Researcher: The target is UPF0102 protein AN908_16130, from Actinomycetes: MTHSLSRSQIGSRGEELAADYLRQHEFTILDRNWRCRYGEIDIVVSRGELLVFVEVKTRTGEGFGTPAEAVTYTKLRRLRRLAGIWLAAQRGSWSSVRIDVIEVRLGGAAPEITHIHGVG

The starting design is a 66-residue minibinder: MSLEIIDAVFLGTPDEKFQGLGKAVKVSKKMTKEERNAFLAEMEKEYPDKKEGIDFLREIIAELNQ

Predicted starting complex, target first:
Amino acid sequence: MTHSLSRSQIGSRGEELAADYLRQHEFTILDRNWRCRYGEIDIVVSRGELLVFVEVKTRTGEGFGTPAEAVTYTKLRRLRRLAGIWLAAQRGSWSSVRIDVIEVRLGGAAPEITHIHGVG
Amino acid sequence: MSLEIIDAVFLGTPDEKFQGLGKAVKVSKKMTKEERNAFLAEMEKEYPDKKEGIDFLREIIAELNQ
Repeated sequence: MTHSLSRSQIGSRGEELAADYLRQHEFTILDRNWRCRYGEIDIVVSRGELLVFVEVKTRTGEGFGTPAEAVTYTKLRRLRRLAGIWLAAQRGSWSSVRIDVIEVRLGGAAPEITHIHGVG
Repeated sequence: MSLEIIDAVFLGTPDEKFQGLGKAVKVSKKMTKEERNAFLAEMEKEYPDKKEGIDFLREIIAELNQ
């Protein structure tokens, strides 16, 4: 019997896989599921002087559509605002910032991860 | 706050704006609350049509002033 995951369980699994991927690629996770009154940032990581704000998109089954196509102008604007507020709240500093998307596809034999650098 | 940072925040390409925002936060952290508020008021006057950039600065300064 195939057990269907809830939307929340799918998202949580995808975020954990994205975090594992980032750790494997030498990123240090600074924050996860950070919230303020304007929204949420899924994952914040650093590698050296680079700080990356990561949006995780988890899907089941579909092979079309890219994370870049799913990140609208309005969504990117919101992420920039959230990133600025996160930065204001921290004591540290970084010389370079970036926003990335990680798409996690579930439902196949193994999870499939696509990492899109520098979406905005 | 340097003119280079201000130009990036309000007039740059998307990447330049985001990098500029990061630098603006760093400089603003070194300012007093009064200096931050004066800076925001000046930007609101100088860039009245740049609502997105002004809103970003307003929220960042509100966070720093806490």

How does it sit on the target?

Modeller: All structures and outcomes here are computed predictions, with no experimental measurement behind them. The binder uses its second and fourth helices. On helix 2, F18 lies among target F53, R80, A83, V97, R98 and I99, while Q19 and K29 hydrogen-bond to the target backbone. Helix 4 lays E52, F56, I60, E63 and L64 along a target helix that runs from the positive R77, R80 and R81 to the small G84 and A88.

Researcher: What does E52K do?

Modeller: It is expected to reduce affinity. The binder's glutamate rests against target R77, and the mutant has no reliable pose. Lysine probably suffers repulsion from the target's arginines.

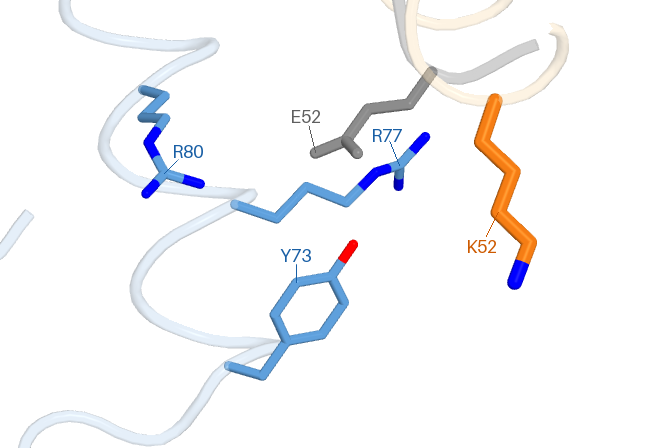
E52K beside target Y73, R77 and R80, with the old side chain gray, the new one orange and target residues blue. Throughout, dashed lines are the polar contacts of just the one model drawn; a bond that most other predictions lack is treated as absent in the text.

Researcher: And E59D, on helix 4?

Modeller: That is expected to enhance affinity. Glutamate touches target Y38, whereas aspartate forms a salt bridge with target R81 and meets I85, although binder F56 loses contact with target R80. The shorter side chain seems to place its charge better. This becomes the best design so far.

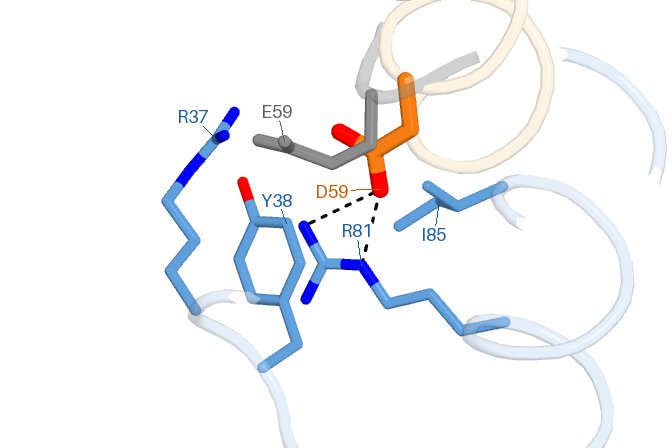
E59D with target R37, Y38, R81 and I85.

Researcher: What about E63L?

Modeller: It is expected to hurt. Glutamate lies against target I85, A88 and A89, and with leucine the binder cannot be placed with confidence. Those nonpolar neighbours might seem to suit leucine, so the contacts don't explain the result.

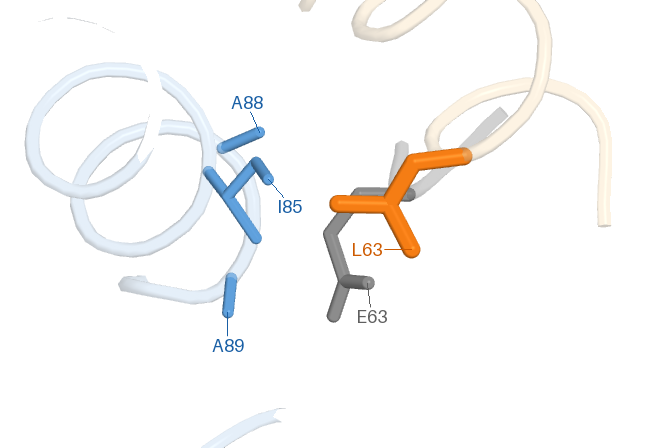
E63L with target I85, A88 and A89.

Researcher: How does F18Q fare?

Modeller: Predicted affinity is about unchanged. Glutamine gives up much of the ring's packing but still touches target R98 and I99, and hydrogen-bonds to the I99 backbone. Binder P14 also reaches target G120, and binder K17 and L21 reach target R80. These gains may offset the loss. F18 stays.

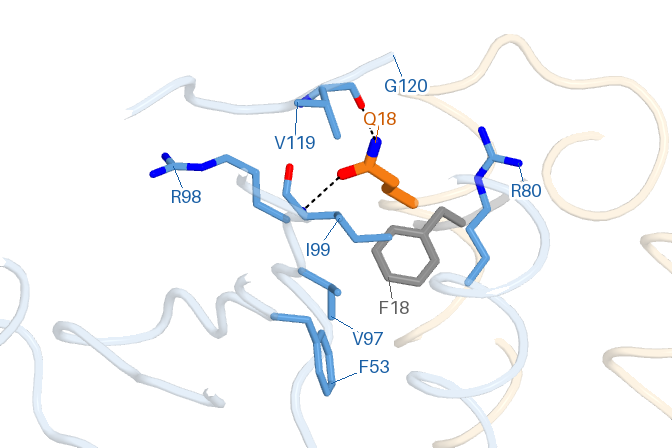
F18Q among target F53, R80, V97, R98 and I99.

Researcher: Suppose D15K, F18G and K29Y come together on helix 2?

Modeller: The combination is expected to reduce affinity, and it yields no dependable pose. Binder D15 only grazes target G120, but glycine removes F18's packing, and tyrosine replaces the amine that bonds to the backbone of target L87, Q90 and G92. No single substitution can be blamed.

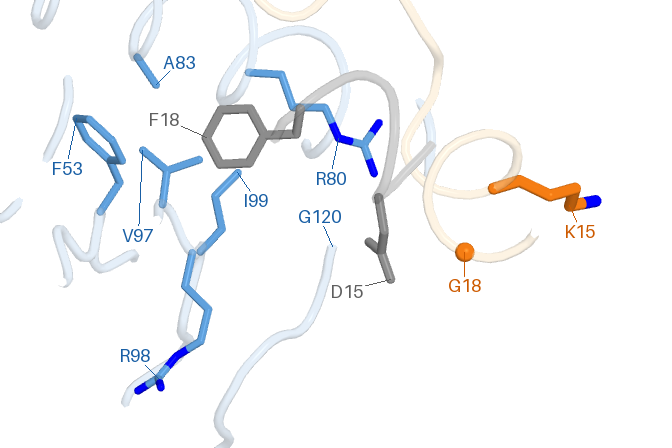
F18G and D15K laid onto the earlier design's pose, with target F53, R80, V97, I99 and G120.

Researcher: And D15E, I60V and E63V?

Modeller: Together they are expected to help. E15 has no lasting target contact, V60 keeps isoleucine's contact with target G84, and V63 keeps target A88 and A89 while leaving I85. Elsewhere, binder E52 forms a salt bridge with target R80, binder F56 touches that arginine again, and binder Q19 bonds to target S96, though binder V25 loses target A88. Compact valines may let the helices settle together, but the credit belongs to the set. All three carry forward.

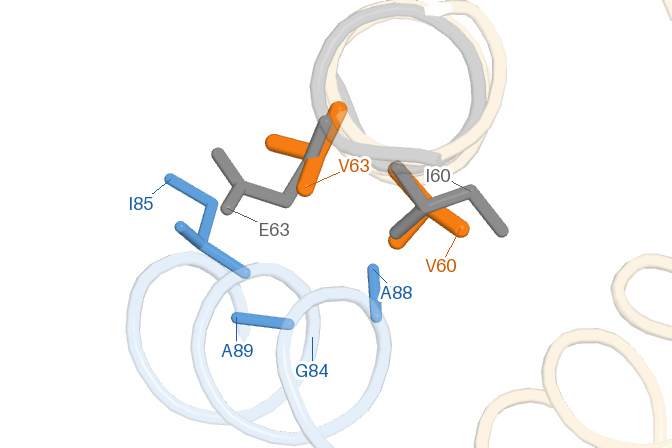
E63V and I60V with target G84, I85, A88 and A89.

Researcher: What of Q19M, E52I and F56V?

Modeller: Little change in affinity is expected. Methionine trades hydrogen bonds to target S96 and V97 for packing against V119 and G120. Isoleucine keeps target R77 but loses the R80 salt bridge, and valine touches target R81 instead of R80 and G84. The binder's A8 backbone bonds to target R80, while binder K17 brings both packing and a like charge to it. Gains and losses apparently cancel, and the mutant is not kept.

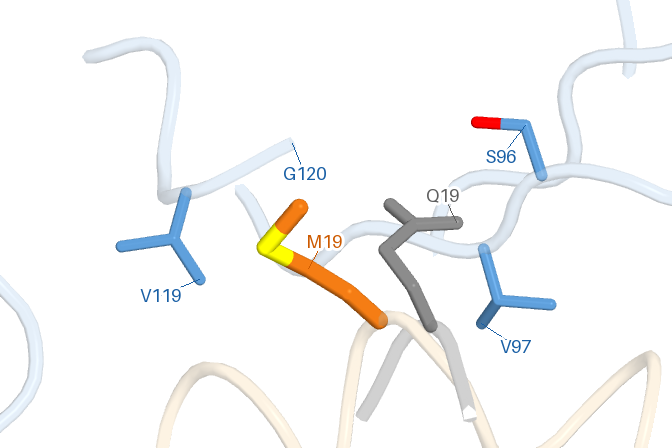
Q19M with target S96, V97, V119 and G120.

Researcher: What happens with K29Q?

Modeller: Affinity is expected to fall sharply. Lysine touches target A88 and bonds to the backbone of L87, Q90 and G92, where the target helix ends. Exposed carbonyls at such an end suit a positive amine. Glutamine is shorter and neutral, which may be why no convincing pose remains.

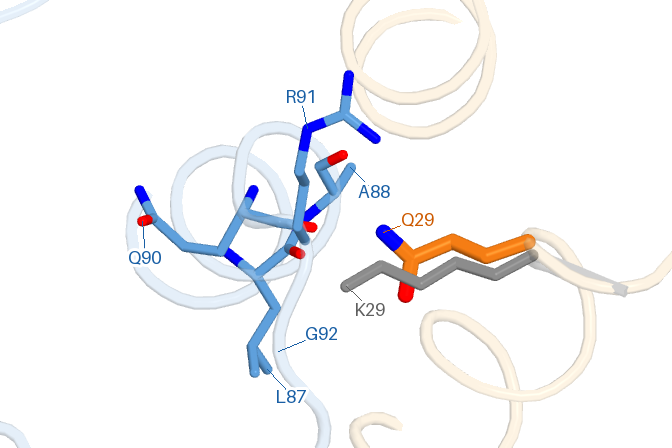
K29Q laid onto the earlier design's pose, with target L87, A88, Q90, R91 and G92.

Researcher: And K29E?

Modeller: This is also expected to hurt badly, leaving the placement uncertain. A carboxylate cannot donate lysine's hydrogen bonds and probably repels the target's carbonyl oxygens.

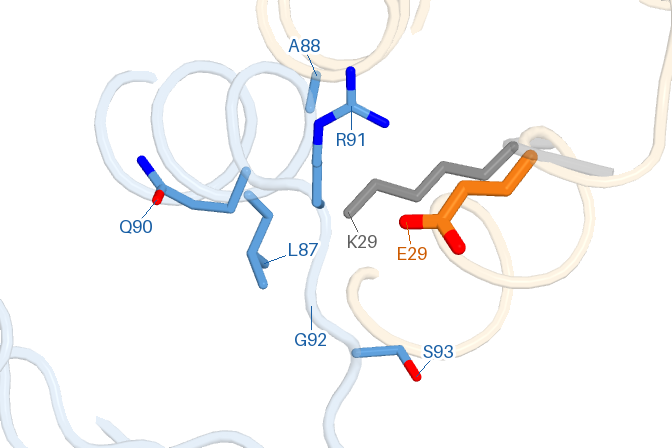
K29E laid onto the earlier design's pose, with target L87, A88, Q90, G92 and S93.

Researcher: How about E15K, E52I and D59T?

Modeller: They are expected to reduce affinity greatly, and no pose is well defined. E15 has no stable contact to lose, but binder E52 and D59 form salt bridges with target R80 and R81, respectively. E52I is tolerated in the earlier combination, so losing the aspartate, or several negative charges at once, may be the trouble.

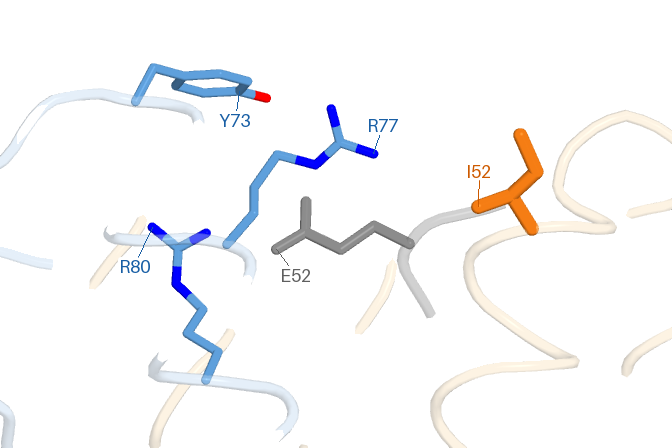
E52I laid onto the earlier design's pose, with target Y73, R77 and R80.

Researcher: What does L64P do?

Modeller: A large loss of affinity is predicted. Leucine rests on target A88, and the mutant finds no reliable placement. Proline lacks the backbone amide hydrogen a helix uses, so it may distort the end of helix 4 as well as removing that packing.

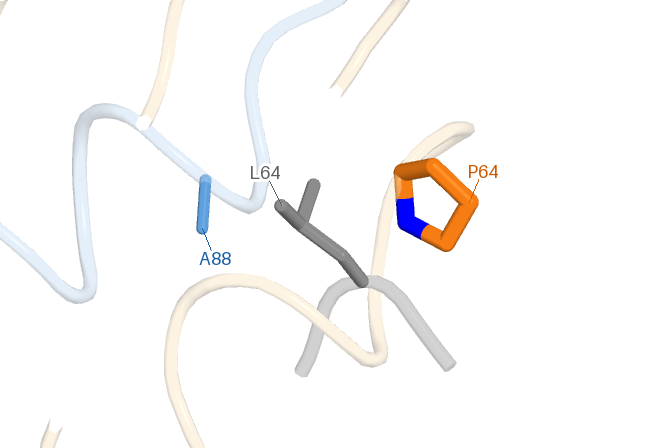
L64P with target A88.

Researcher: And D55P, in the same helix?

Modeller: It is expected to hurt. Aspartate has no persistent target contact, and proline merely brushes target R81, while binder Q19 loses its bond to target S96. Strain within the helix is a plausible cause.

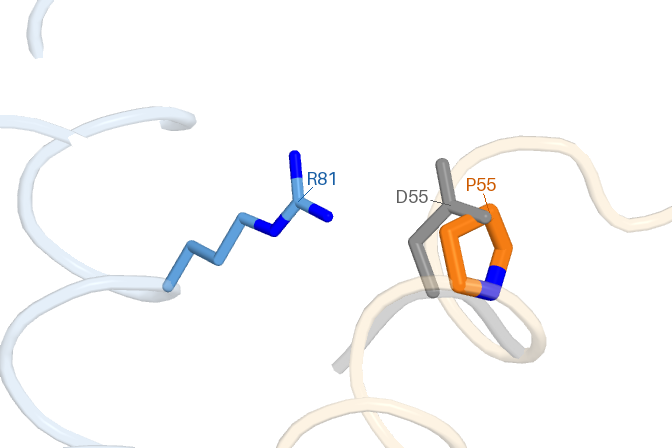
D55P with target R81.

Researcher: What if D59E restores the starting residue?

Modeller: That is expected to reduce affinity. Glutamate keeps the salt bridge with target R81 but loses I85. Binder E52 switches its bridge from target R80 to R77, and binder Q19 loses target S96, although binder V25 regains target A88. Since the charge is identical, length appears to matter.

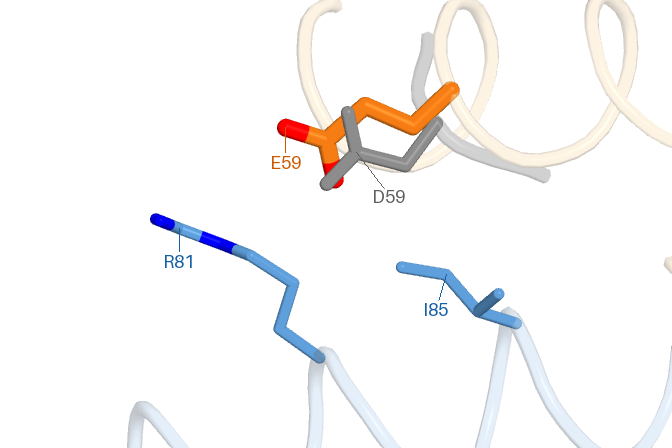
D59E with target R81 and I85.

Researcher: How do Q19H, D59N and L64H fare?

Modeller: This mutant is expected to hurt severely, and its pose is unresolved. It alters the glutamine that bonds to target S96 and V97, neutralizes the partner of target R81, and puts a polar ring where leucine meets target A88. Any of these could contribute.

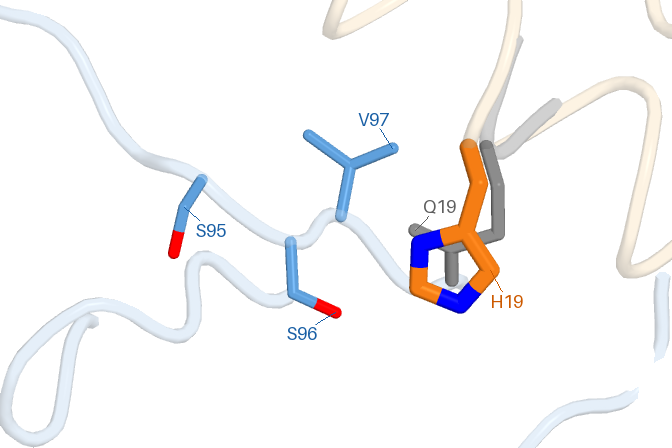
Q19H laid onto the earlier design's pose, with target S95, S96 and V97.

Researcher: And Q19F, V25F and K26N, on helix 2?

Modeller: Much weaker binding is predicted, with no trustworthy pose. Phenylalanine cannot make Q19's side-chain hydrogen bonds, a second ring may crowd target L87 where valine sits, and asparagine may fall short of lysine's contact with target S93. Their effects cannot be separated.

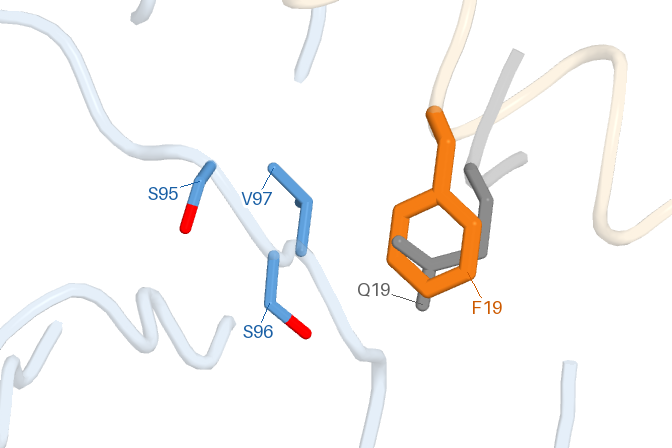
Q19F with target S95, S96 and V97.

Researcher: What about D59Q?

Modeller: It is expected to reduce affinity greatly. A hydrogen bond to target R81 replaces the salt bridge and the packing against R81 and I85. Binder E52 also loses its hold on target R77 and R80, and binder Q19 loses target S96. Glutamine fares worse than the similarly sized glutamate, suggesting that charge matters alongside length.

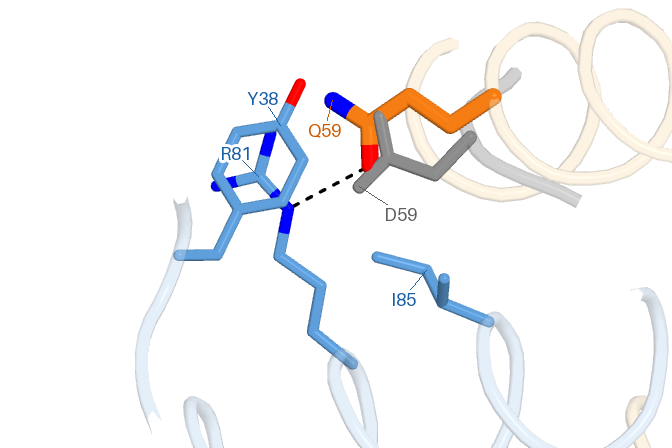
D59Q with target Y38, R81 and I85.

Researcher: What does F18W do?

Modeller: It is expected to enhance affinity greatly. Tryptophan keeps target F53, R80, A83, V97 and I99, leaves R98, and adds L79 and G120. Binder P14 gains target G120, and binder K17 and L21 gain target R80, while binder Q19 and F56 shed some contacts. Those neighbouring gains also appear with F18Q, so the larger ring filling the pocket is the likelier explanation. This is now the best design so far.

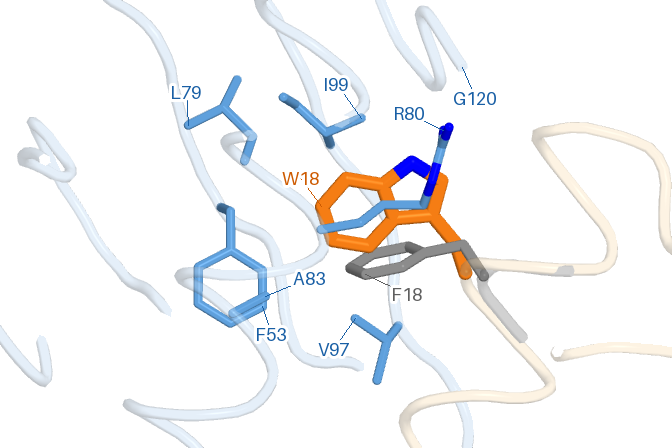
F18W among target F53, L79, R80, A83, V97, I99 and G120.

Researcher: And F56N?

Modeller: Expect it to hurt badly. Phenylalanine covers target G84, and the mutant has no settled pose. Glycine leaves an open patch on the target helix, which a nonpolar side chain probably suits better than a small amide. A ring may not be essential, since valine is tolerated in an earlier combination.

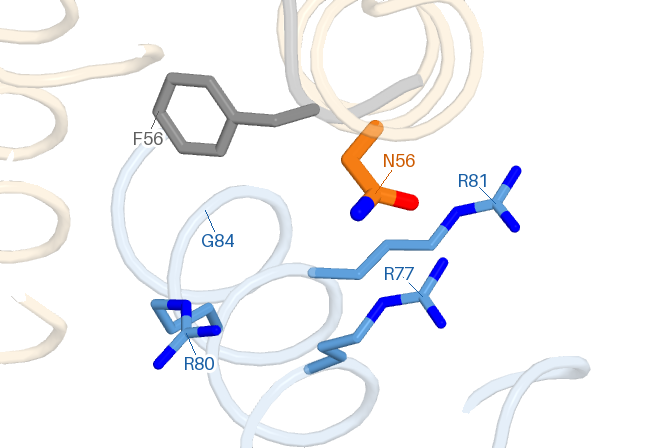
F56N laid onto the earlier design's pose, with target R77, R80, R81 and G84.

Researcher: How about W18S, G22Y and E52R?

Modeller: They are expected to reduce affinity sharply. Serine bonds to the backbone of target G120 but gives up tryptophan's packing. Arginine loses the salt bridges with target R77 and R80 and sets a positive charge beside R77. Tyrosine lies against target L87 and V97, which glycine scarcely reaches, and bonds to the W94 backbone. Binder P14, K17 and K26 lose contacts, while F56 and D59 gain some. The emptied pocket and repulsion probably outweigh the gains.

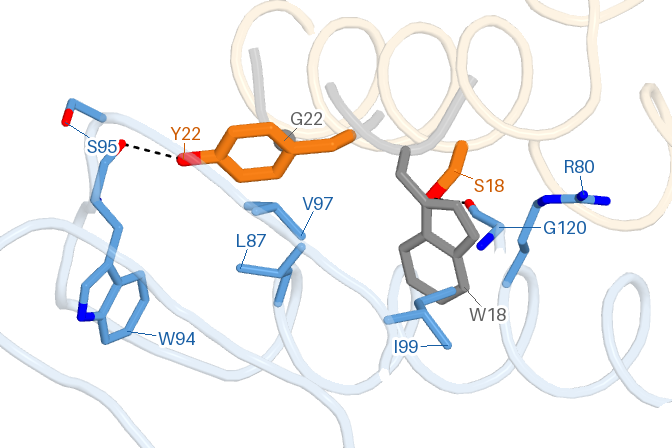
W18S and G22Y with target R80, L87, W94, V97, I99 and G120.

Researcher: Which design is best overall?

Modeller: The one carrying D15E, F18W, E59D, I60V and E63V, which has a confidently modelled interface and is predicted to bind far better than the start: MSLEIIDAVFLGTPEEKWQGLGKAVKVSKKMTKEERNAFLAEMEKEYPDKKEGIDFLRDVIAVLNQ

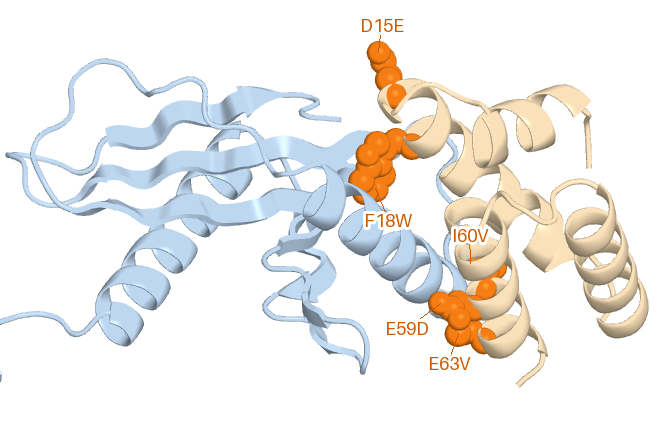
The whole final complex, with the target pale blue, the binder pale orange and side chains that differ from the start as orange spheres.

Researcher: So what does this target want from a binder?

Modeller: On binder helix 2, the predictions favor tryptophan at 18, filling the pocket between the target's helix and strands, and lysine at 29, bonding to the backbone where that helix ends. On helix 4, they favor acids facing the target's arginines, especially the short aspartate at 59, with glutamate at 52 more negotiable. Over target G84 and A88 they favor nonpolar binder side chains: phenylalanine at 56, leucine at 64, and valines at 60 and 63, though the valines are supported only in combination. They weigh against a positive charge at 52, glutamine or glutamate at 29, a longer or neutral residue at 59, asparagine at 56, leucine at 63, and proline in helix 4.